# Reading a nanobody's second loop against HypA, one mutation at a time

The target is HypA, the bacterial metallochaperone that helps deliver nickel to hydrogenase enzymes; the chain used here may be one domain of it.

Target, HypA: MHELSLVLDVIRQVEALARQRGAQRVTSIKLRLGPHAHLSASHLRDLFPLIARGTMAEGARVDIDVRVDPDDPYAHDVLLESVEMEL

The binder is a nanobody, a single antibody domain.

Starting nanobody: EVQLVESGGGLVQPGGSLRLSCAASGFSTAGYSMAWFRQAPGKEREFVAESKTPDILVYGASVVGRFTMSRDDSKNTVYLQMNSLRAEDTAVYYCAAGPKGTPWDDLEYWGQGTLVTVSS

Here is the predicted structure of the unmutated complex.
């Protein structure tokens, strides 16, 4: 389940960042999806809320920017672009 | 006349810190979303941080953990504390503002920018 591990890595990253800031919750994230990533934006939107249950990112809005540049060094990646937090 | 005036830019070594200020006039920052953007030579303008309210902050992933945005609405001023600076942080930094809920493409007010150079 490569898709699950990608979503888990994103959630781990946003929780670590939120804890570092002393935030109460993560309310929104923006993700960048490379043109050769193994999961679609639609699938990512479906998986994220399921995996986020019980984490600081539970209920967070997910905004996905789909990149089409074939020369993007992260063409196979799901990358965190920004994090919205409530203090 | 509405103005946003950035200050505090300069030359700093890698690992160093700078504090940017953005003084607003002609409107009250209370009730406004305030943001920082940056543009490096030859690159598109990049989102850095936004304060939607004093309690709701947004950070770009490249700066979260190193940069802290704050605001003092009684002084009509916002700040960007930049720590652990890297060469990749070299850019002109812009302050921007719009009413709460304004998309970044539609932010009404922009400053002229302040240059930050991170170099040995």
């Amino acid at each position: 389940m490569h898709e699950l591990s990608l979503v888990l890595d994103v959630i781990r990253q946003v929780e670590a960042l939120a804890r570092q800031r002393g935030a109460q919750r993560v309310t929104s994230i923006k993700l960048r999806l490379g043109p050769h990533a193994h999961l679609s934006a639609s699938h990512l939107r479906d998986l994220f809320p399921l995996i986020a249950r019980g984490t600081m990112a539970e209920g967070a809005r997910v905004d996905i920017d789909v990149r089409v540049d074939p020369d993007d060094p992260y063409a196979h990646d799901v990358l965190l672009e920004s994090v919205e937090m409530e203090l | 006349e509405v103005q946003l005036v950035e200050s505090g830019g300069g030359l700093v070594q890698p690992g160093g810190s700078l504090r940017l200020s953005c003084a607003a006039s002609g409107f009250s920052t209370a009730g406004y979303s305030m943001a920082w953007f940056r543009q490096a030579p030859g690159k598109e303008r990049e989102f850095v941080a936004e304060s939607k309210t004093p309690d709701i902050l947004v950070y770009g992933a490249s700066v979260v953990g190193r940069f802290t945005m704050s605001r003092d609405d009684s002084k009509n001023t916002v700040y960007l504390q930049m720590n652990s600076l890297r060469a990749e942080d070299t850019a002109v930094y812009y302050c921007a503002a719009g009413p709460k809920g304004t998309p970044w493409d539609d932010l009404e007010y922009w400053g002229q920018g302040t240059l930050v150079t991170v170099s040995s």

Residues are numbered sequentially along each chain as shown, not by an antibody scheme. Every structure and every outcome below is computed; nothing here has been measured.

Where do the two proteins meet? On the target, the site is mostly strand: Leu80 to Glu86, running on to Leu87, with Ser28 to Lys30 and Arg61 nearby and the helix residues Leu17, Gln20 and Arg21 at one side. On the nanobody, the second binding loop (CDR2) and the framework just after it do the work. The binder's Asp55, Leu57, Tyr59 and Ala61 form backbone hydrogen bonds with the target's Leu87, Met85, Val83 and Glu81, every second residue on each side, much as neighboring strands pair.

Side chains fill in the rest. The binder's Lys52 forms a salt bridge with the target's Glu84 while sitting near the like-charged Arg61. Ile56 and Val58 also rest against Glu84, Val64 touches Leu17, and Thr68 hydrogen-bonds with Arg21. This design is the first parent sequence.

## Asparagine in place of Tyr59

Tyr59 sits in CDR2, and its listed contact is the backbone pairing with the target's Val83. If the backbone does the bonding, does the side chain matter? Try asparagine, which is smaller and has no ring.

It seems to matter a great deal: the variant comes out far behind in the prediction, and the parent sequence stays. Asn59 still pairs with Val83 through its backbone, so that bond cannot explain the drop. The likelier loss is the bulk and aromatic character of tyrosine.

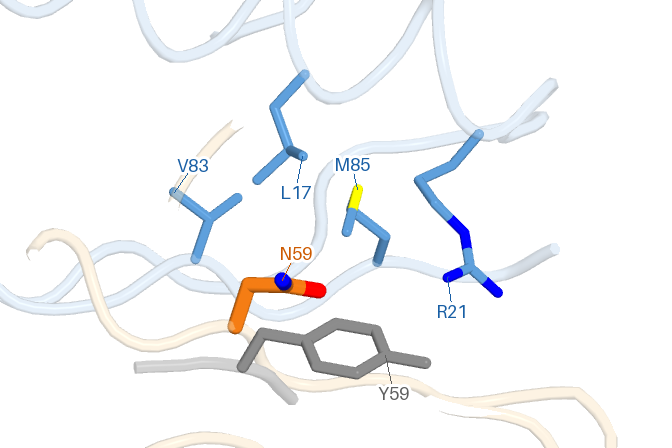
Asparagine in place of Tyr59, with the old side chain in gray, the new one in orange and the target's Leu17, Arg21, Val83 and Met85 in blue. Dashes in these pictures mark polar contacts in a single prediction; some don't hold up in repeat predictions, and the text doesn't count them.

## Tryptophan in place of Tyr59

Suppose the ring is kept and made larger. Tryptophan replaces the same Tyr59, with the same backbone bond to Val83 at stake. Does more aromatic surface help?

The variant comes out behind in the prediction, so this mutation is not carried forward. Trp59 keeps the backbone bond and gains contact with the target's Arg21 and Met85. More contact does not mean a better design here; perhaps the larger side chain simply suits the space less well.

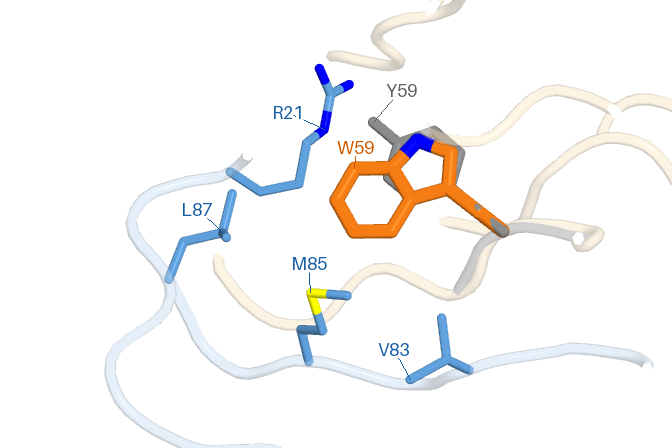
Tryptophan in place of Tyr59, near the target's Arg21, Val83, Met85 and Leu87.

## Phenylalanine in place of Tyr59

Now keep the ring and remove only the hydroxyl. What does phenylalanine do where Tyr59 pairs with Val83?

Nothing much: the variant comes out level with the parent sequence in the prediction, and the parent is kept. Phe59 holds the backbone bond and also touches the target's Arg21. The hydroxyl appears dispensable in this parent, which fits the idea that a ring of about this size is what counts.

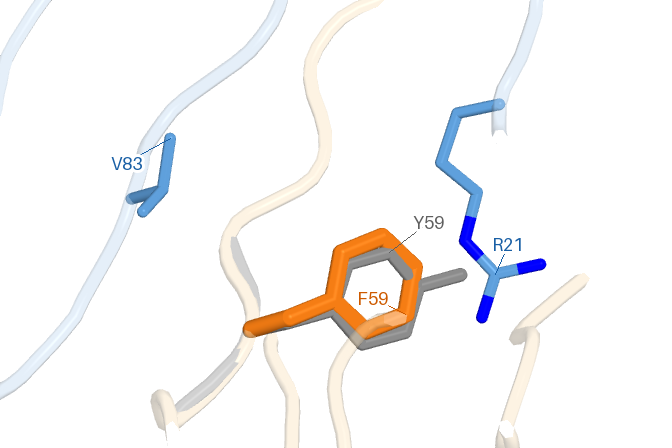
Phenylalanine in place of Tyr59, near the target's Arg21 and Val83.

## Asparagine in place of Asp55

Move along CDR2 to Asp55, whose backbone pairs with the target's Leu87. Asparagine has nearly the same size but no negative charge. Is the charge needed?

Apparently not in this setting, since the two come out about even in the prediction. The parent sequence stays. Asn55 keeps the backbone bond with Leu87, and the backbone of the binder's Gly65 gains a hydrogen bond to the target's Gln20. The close match in size and polarity probably explains the small effect.

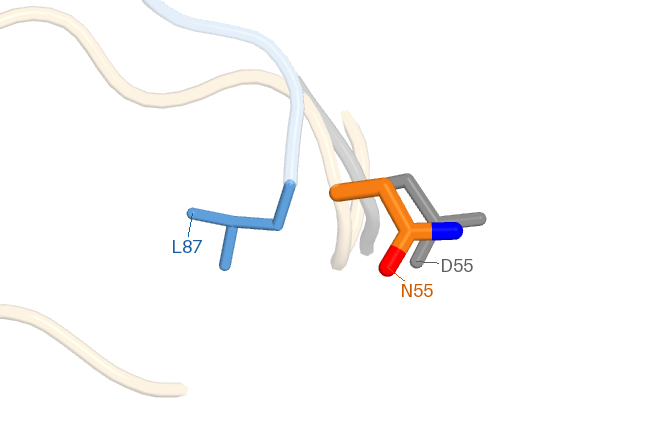
Asparagine in place of Asp55, near the target's Leu87.

## Isoleucine in place of Val58

Val58 lies against the target's Glu84, a charged residue. What does one more carbon do, if isoleucine takes its place?

The variant falls far behind in the prediction, and valine remains. Ile58 still touches Glu84, but the binder's Lys52 no longer rests against that same residue. Extra greasy bulk beside a charged side chain is a plausible cause, perhaps by disturbing Lys52.

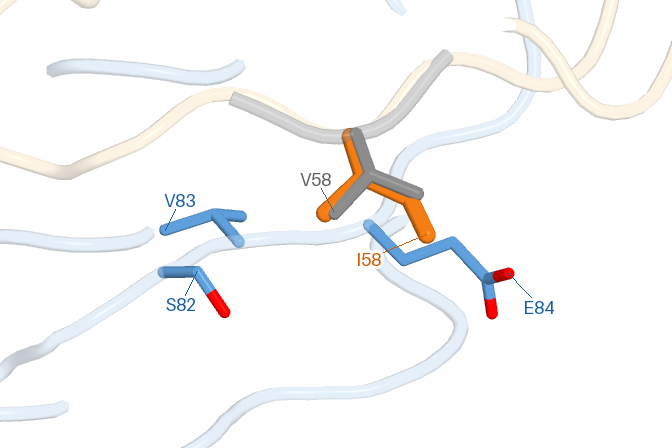
Isoleucine in place of Val58, near the target's Ser82, Val83 and Glu84.

## Tyrosine in place of Leu57

Leu57 does two jobs: its backbone pairs with the target's Met85, and its side chain touches Leu87. Could an aromatic residue with a polar tip do both?

Here the variant comes out ahead in the prediction, and it becomes the new parent sequence. Tyr57 keeps both contacts. Around it, Tyr59 now touches Met85, while the backbones of Gly65 and Met69 gain hydrogen bonds to the target's Gln20 and Arg21. A ring offers broad surface to hydrophobic neighbors, which may be part of the gain.

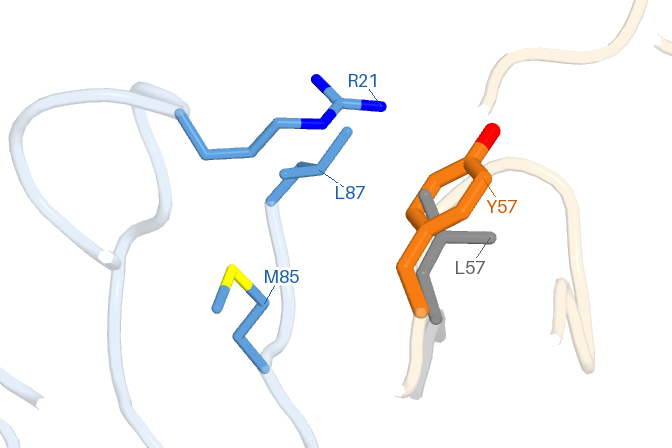
Tyrosine in place of Leu57, near the target's Arg21, Met85 and Leu87.

## Glycine in place of Asp55

With Tyr57 in place, return to Asp55, still paired through its backbone with Leu87. Glycine can offer a backbone too, so is the side chain expendable?

The prediction says no, placing the variant far behind, and Asp55 stays. The model settles on no reliable placement for this variant, so there are no new contacts to interpret. Glycine is the most flexible residue, and a looser loop is one possible reason.

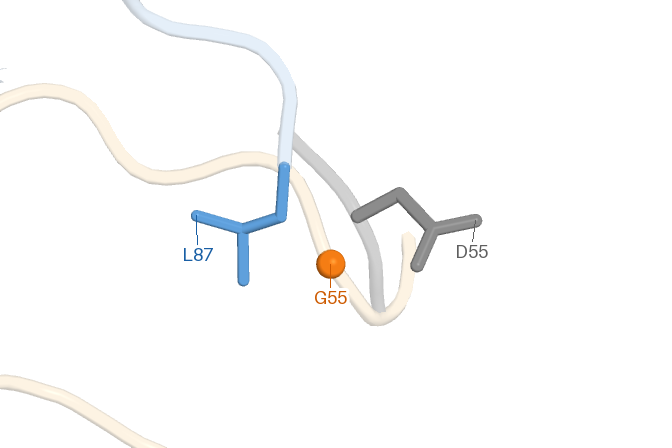
Glycine in place of Asp55, with the variant laid onto the earlier design's pose, near the target's Leu87.

## Leucine in place of Pro54

Next door, Pro54 comes only marginally near the target's Leu87. With so little contact to lose, is leucine a safe exchange?

Far from it: the variant comes out well behind in the prediction, and the parent sequence is unchanged. Leu54 makes no lasting contact with the target. Elsewhere, Tyr59 trades Met85 for Arg21, and the backbone bonds from Gly65 and Met69 disappear. Proline is unusually rigid, so its value may lie in holding the loop's shape.

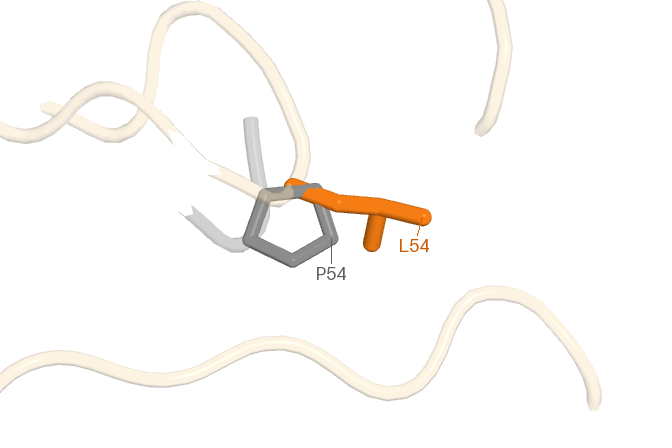
Leucine in place of Pro54, where no target residue is close enough to be drawn.

## Serine in place of Asp55

Serine is small and polar, a step up from glycine. Is that enough at Asp55, where the backbone pairs with Leu87?

It is not, by a wide margin: this variant too comes out far behind in the prediction. Asp55 is retained. Ser55 keeps the backbone bond, though Tyr59 loses its contact with the target's Met85. Polarity alone seems insufficient, and serine's smaller size is a reasonable suspect.

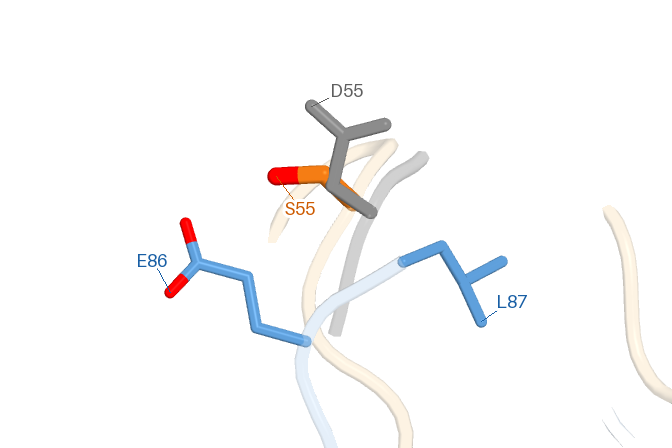
Serine in place of Asp55, near the target's Glu86 and Leu87.

## Lysine in place of Tyr57

The parent's Tyr57 pairs with Met85 and lies against Leu87. The target's strand carries several acidic residues, so might a positive charge do well here?

The variant comes out far behind in the prediction, and tyrosine holds its place. No dependable pose emerges, so the new contacts cannot be read. The known neighbors, Met85 and Leu87, are both hydrophobic, and a charged side chain is a poor match for them.

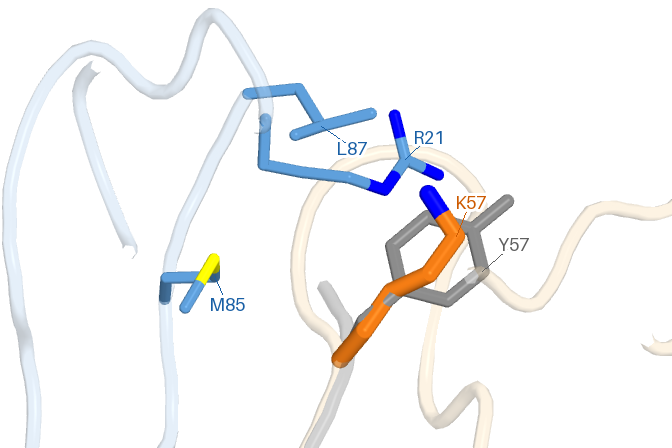
Lysine in place of Tyr57, with the variant laid onto the earlier design's pose, near the target's Arg21, Met85 and Leu87.

## Glutamine in place of Tyr59

In the current parent sequence, Tyr59 has more to lose: a hydrogen bond with Arg21, contact with Met85 and the backbone bond with Val83. Can glutamine, polar but without a ring, stand in?

It comes out behind in the prediction, so Tyr59 stays. Gln59 keeps the backbone bond and touches the target's Leu17, but its contacts with Arg21 and Met85 are gone. Missing aromatic surface again offers a fitting explanation.

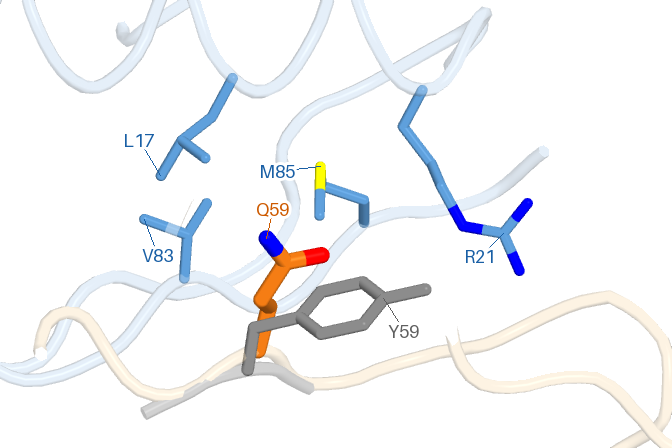
Glutamine in place of Tyr59, near the target's Leu17, Arg21, Val83 and Met85.

## Leucine in place of Tyr59

If polarity without a ring is one test, grease without a ring is another. Does leucine serve where Tyr59 meets Arg21, Val83 and Met85?

The prediction puts this variant far behind, and the parent sequence carries on. It has no trustworthy pose, which leaves the contacts unknown. Hydrophobic character by itself does not appear to replace an aromatic ring.

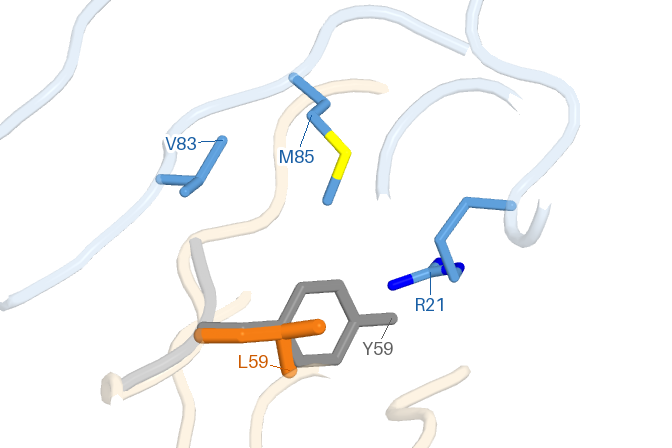
Leucine in place of Tyr59, near the target's Arg21, Val83 and Met85.

## Tryptophan in place of Tyr57

If one ring suits position 57, would a larger one suit it better? Tryptophan replaces Tyr57, which pairs with Met85 and touches Leu87.

The variant lands far behind in the prediction and is set aside. Trp57 retains both contacts. Tyr59 also touches Arg21, while Gly65 loses its backbone bond to Gln20. Since the direct contacts survive, excess size is only a tentative reason.

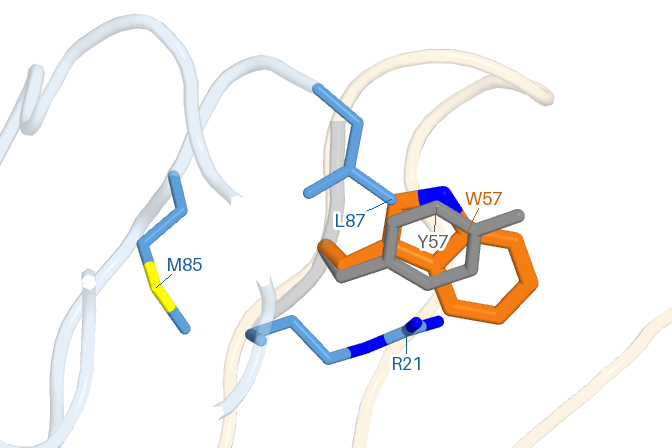
Tryptophan in place of Tyr57, near the target's Arg21, Met85 and Leu87.

## Arginine in place of Asp55

What if the charge at Asp55 is reversed? Arginine is long and positive, and the backbone bond with Leu87 is again the contact to watch.

The variant comes out far behind in the prediction, leaving Asp55 in place. Yet Arg55 keeps that bond, its side chain adds a hydrogen bond to Leu87's backbone, and Tyr59 touches Arg21. These contacts do not explain the result; the change in size and charge may cost something they do not show.

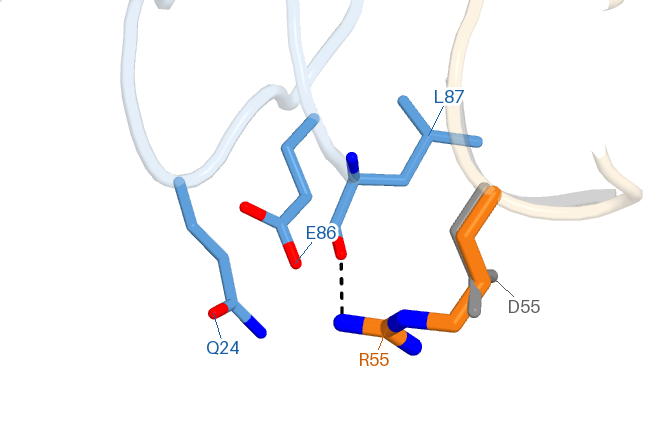
Arginine in place of Asp55, near the target's Gln24, Glu86 and Leu87.

## Isoleucine in place of Val58, now beside Tyr57

Val58 still touches Glu84, but its neighbor is now tyrosine. Does isoleucine fare differently in this new company?

No: it again comes out far behind in the prediction, and valine remains. Ile58 touches Glu84, Tyr59 touches Arg21, and Lys52 once more loses its contact against Glu84, though not its salt bridge. The same inference holds: added hydrophobic bulk suits this charged spot poorly.

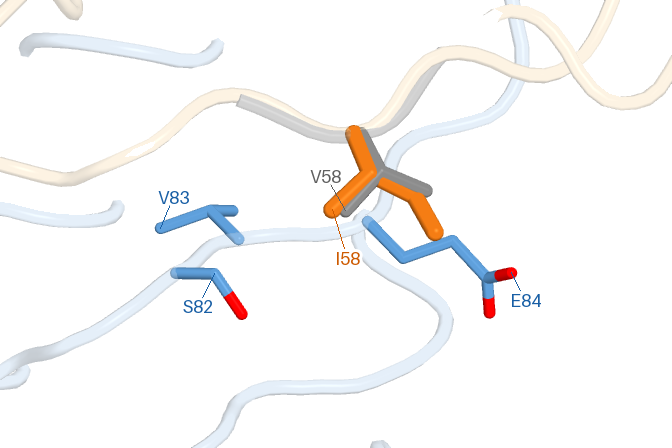
Isoleucine in place of Val58 in the parent with Tyr57, near the target's Ser82, Val83 and Glu84.

## Histidine in place of Lys52

Lys52 forms a salt bridge with Glu84 and rests against it, despite the like charge of Arg61 nearby. Would histidine, shorter and less reliably charged, ease that tension?

The variant comes out behind in the prediction, so lysine is kept. The binder also takes up a different pose, in which His52 touches the target's Leu17. Losing a dependable positive charge opposite Glu84 is a likely factor, but the shifted pose makes a residue-by-residue comparison unsafe.

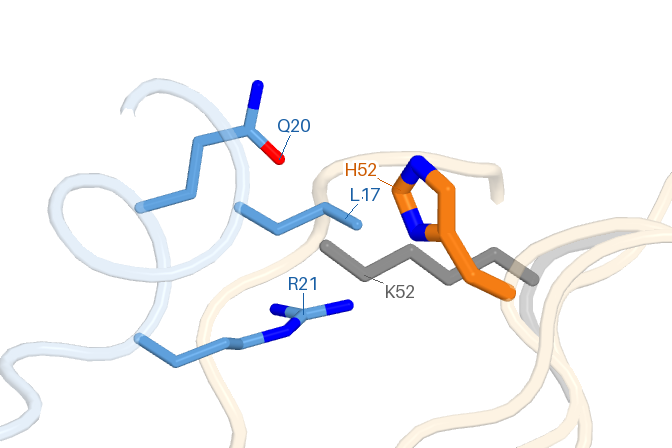
Histidine in place of Lys52, with the old binder laid onto the new pose, near the target's Leu17, Gln20 and Arg21.

## Arginine in place of Lys52

Then keep the full positive charge. Can arginine replace Lys52 opposite Glu84?

Not according to the prediction, which puts the variant far behind; the parent sequence stands. Arg52 preserves the salt bridge and remains near Arg61, but it no longer rests closely against Glu84. Charge alone is evidently not enough, and arginine's larger head group may fit less well.

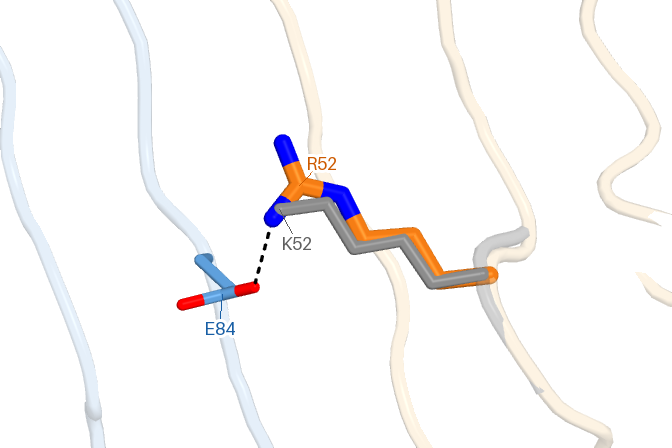
Arginine in place of Lys52, near the target's Glu84.

## Arginine in place of Ile56

Ile56 is a hydrophobic residue touching Glu84. Would a positive partner for that acid be an improvement?

The variant comes out far behind in the prediction, and Ile56 remains. This is despite Arg56 forming salt bridges with both Glu84 and Glu86; Tyr59 also touches Arg21. Arg56 does sit near the target's like-charged Arg25, a possible cost, but the contacts do not fully account for so large a drop.

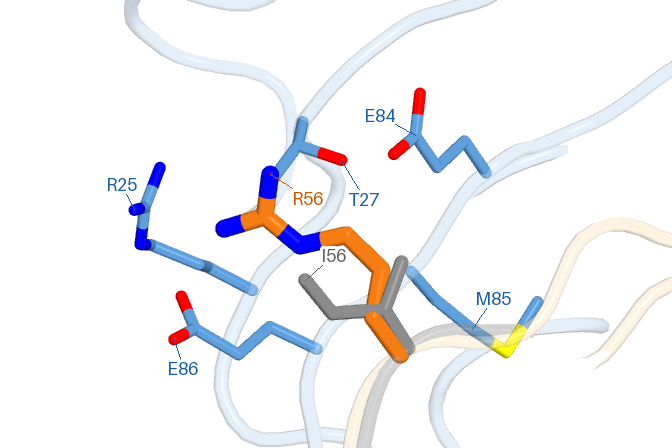
Arginine in place of Ile56, near the target's Arg25, Thr27, Glu84, Met85 and Glu86.

## Arginine in place of Val58

Val58 also touches Glu84. Does arginine do any better from here, with Lys52 already engaging the same acid?

This variant comes out ahead in the prediction and becomes the parent sequence. Arg58 forms a salt bridge with Glu84, hydrogen-bonds with Ser28 and Ser82, and rests against Ser82, Val83 and Glu84. It also lies near the like-charged Arg61, and the binder's Glu50 now sits close to Glu84. The polar and acidic surroundings probably outweigh those two unfavorable pairings.

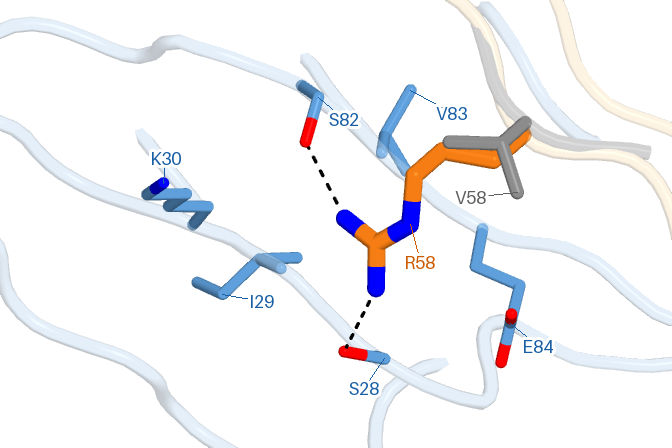
Arginine in place of Val58, near the target's Ser28, Ile29, Lys30, Ser82, Val83 and Glu84.

## The design that remains

The best design overall carries two mutations, tyrosine in place of Leu57 and arginine in place of Val58. It comes out ahead of the starting nanobody in the prediction, with a confidently modelled interface.

Final nanobody: EVQLVESGGGLVQPGGSLRLSCAASGFSTAGYSMAWFRQAPGKEREFVAESKTPDIYRYGASVVGRFTMSRDDSKNTVYLQMNSLRAEDTAVYYCAAGPKGTPWDDLEYWGQGTLVTVSS

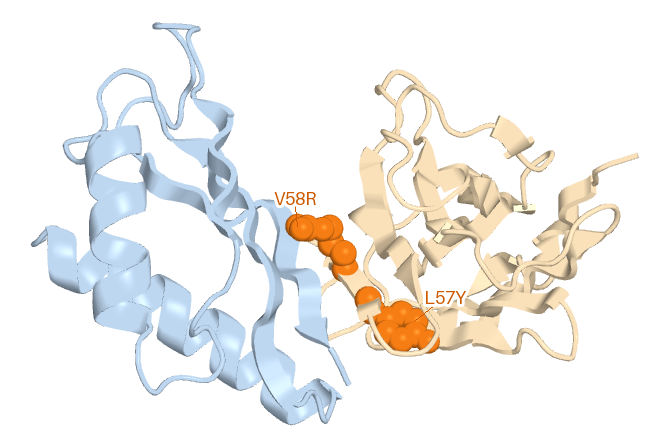
The whole final complex, with the target in pale blue, the binder in pale orange and the side chains that differ from the start as orange spheres.

## What this target wants from a binder

What do the predictions favor? First, a CDR2 that runs along the target's strand, pairing backbones from Glu81 to Leu87. That pairing is not sufficient, because several variants keep their backbone bonds and still fall far behind.

Position 57 favors tyrosine, beside Met85 and Leu87; leucine is weaker in the prediction, and lysine and tryptophan fare badly. Position 59 favors a single ring of moderate size. Phenylalanine matches tyrosine in the first parent, though it is untested beside Tyr57, while tryptophan and the ringless residues tried all fall behind.

Position 58 favors arginine, which can meet Glu84 and the nearby serines; isoleucine is best avoided. Position 52 favors lysine over arginine or histidine. Yet positive charge is no general remedy: it fails at 55, 56 and 57, so each position needs its own test.

Position 55 favors aspartate. Asparagine is equal in the first parent only, and glycine, serine and arginine do poorly in the later one. Keep Pro54 and Ile56 as well, remembering that only one replacement was tried at each. The broad lesson is to match size and character to each neighbor, and not to count contacts as proof of better binding.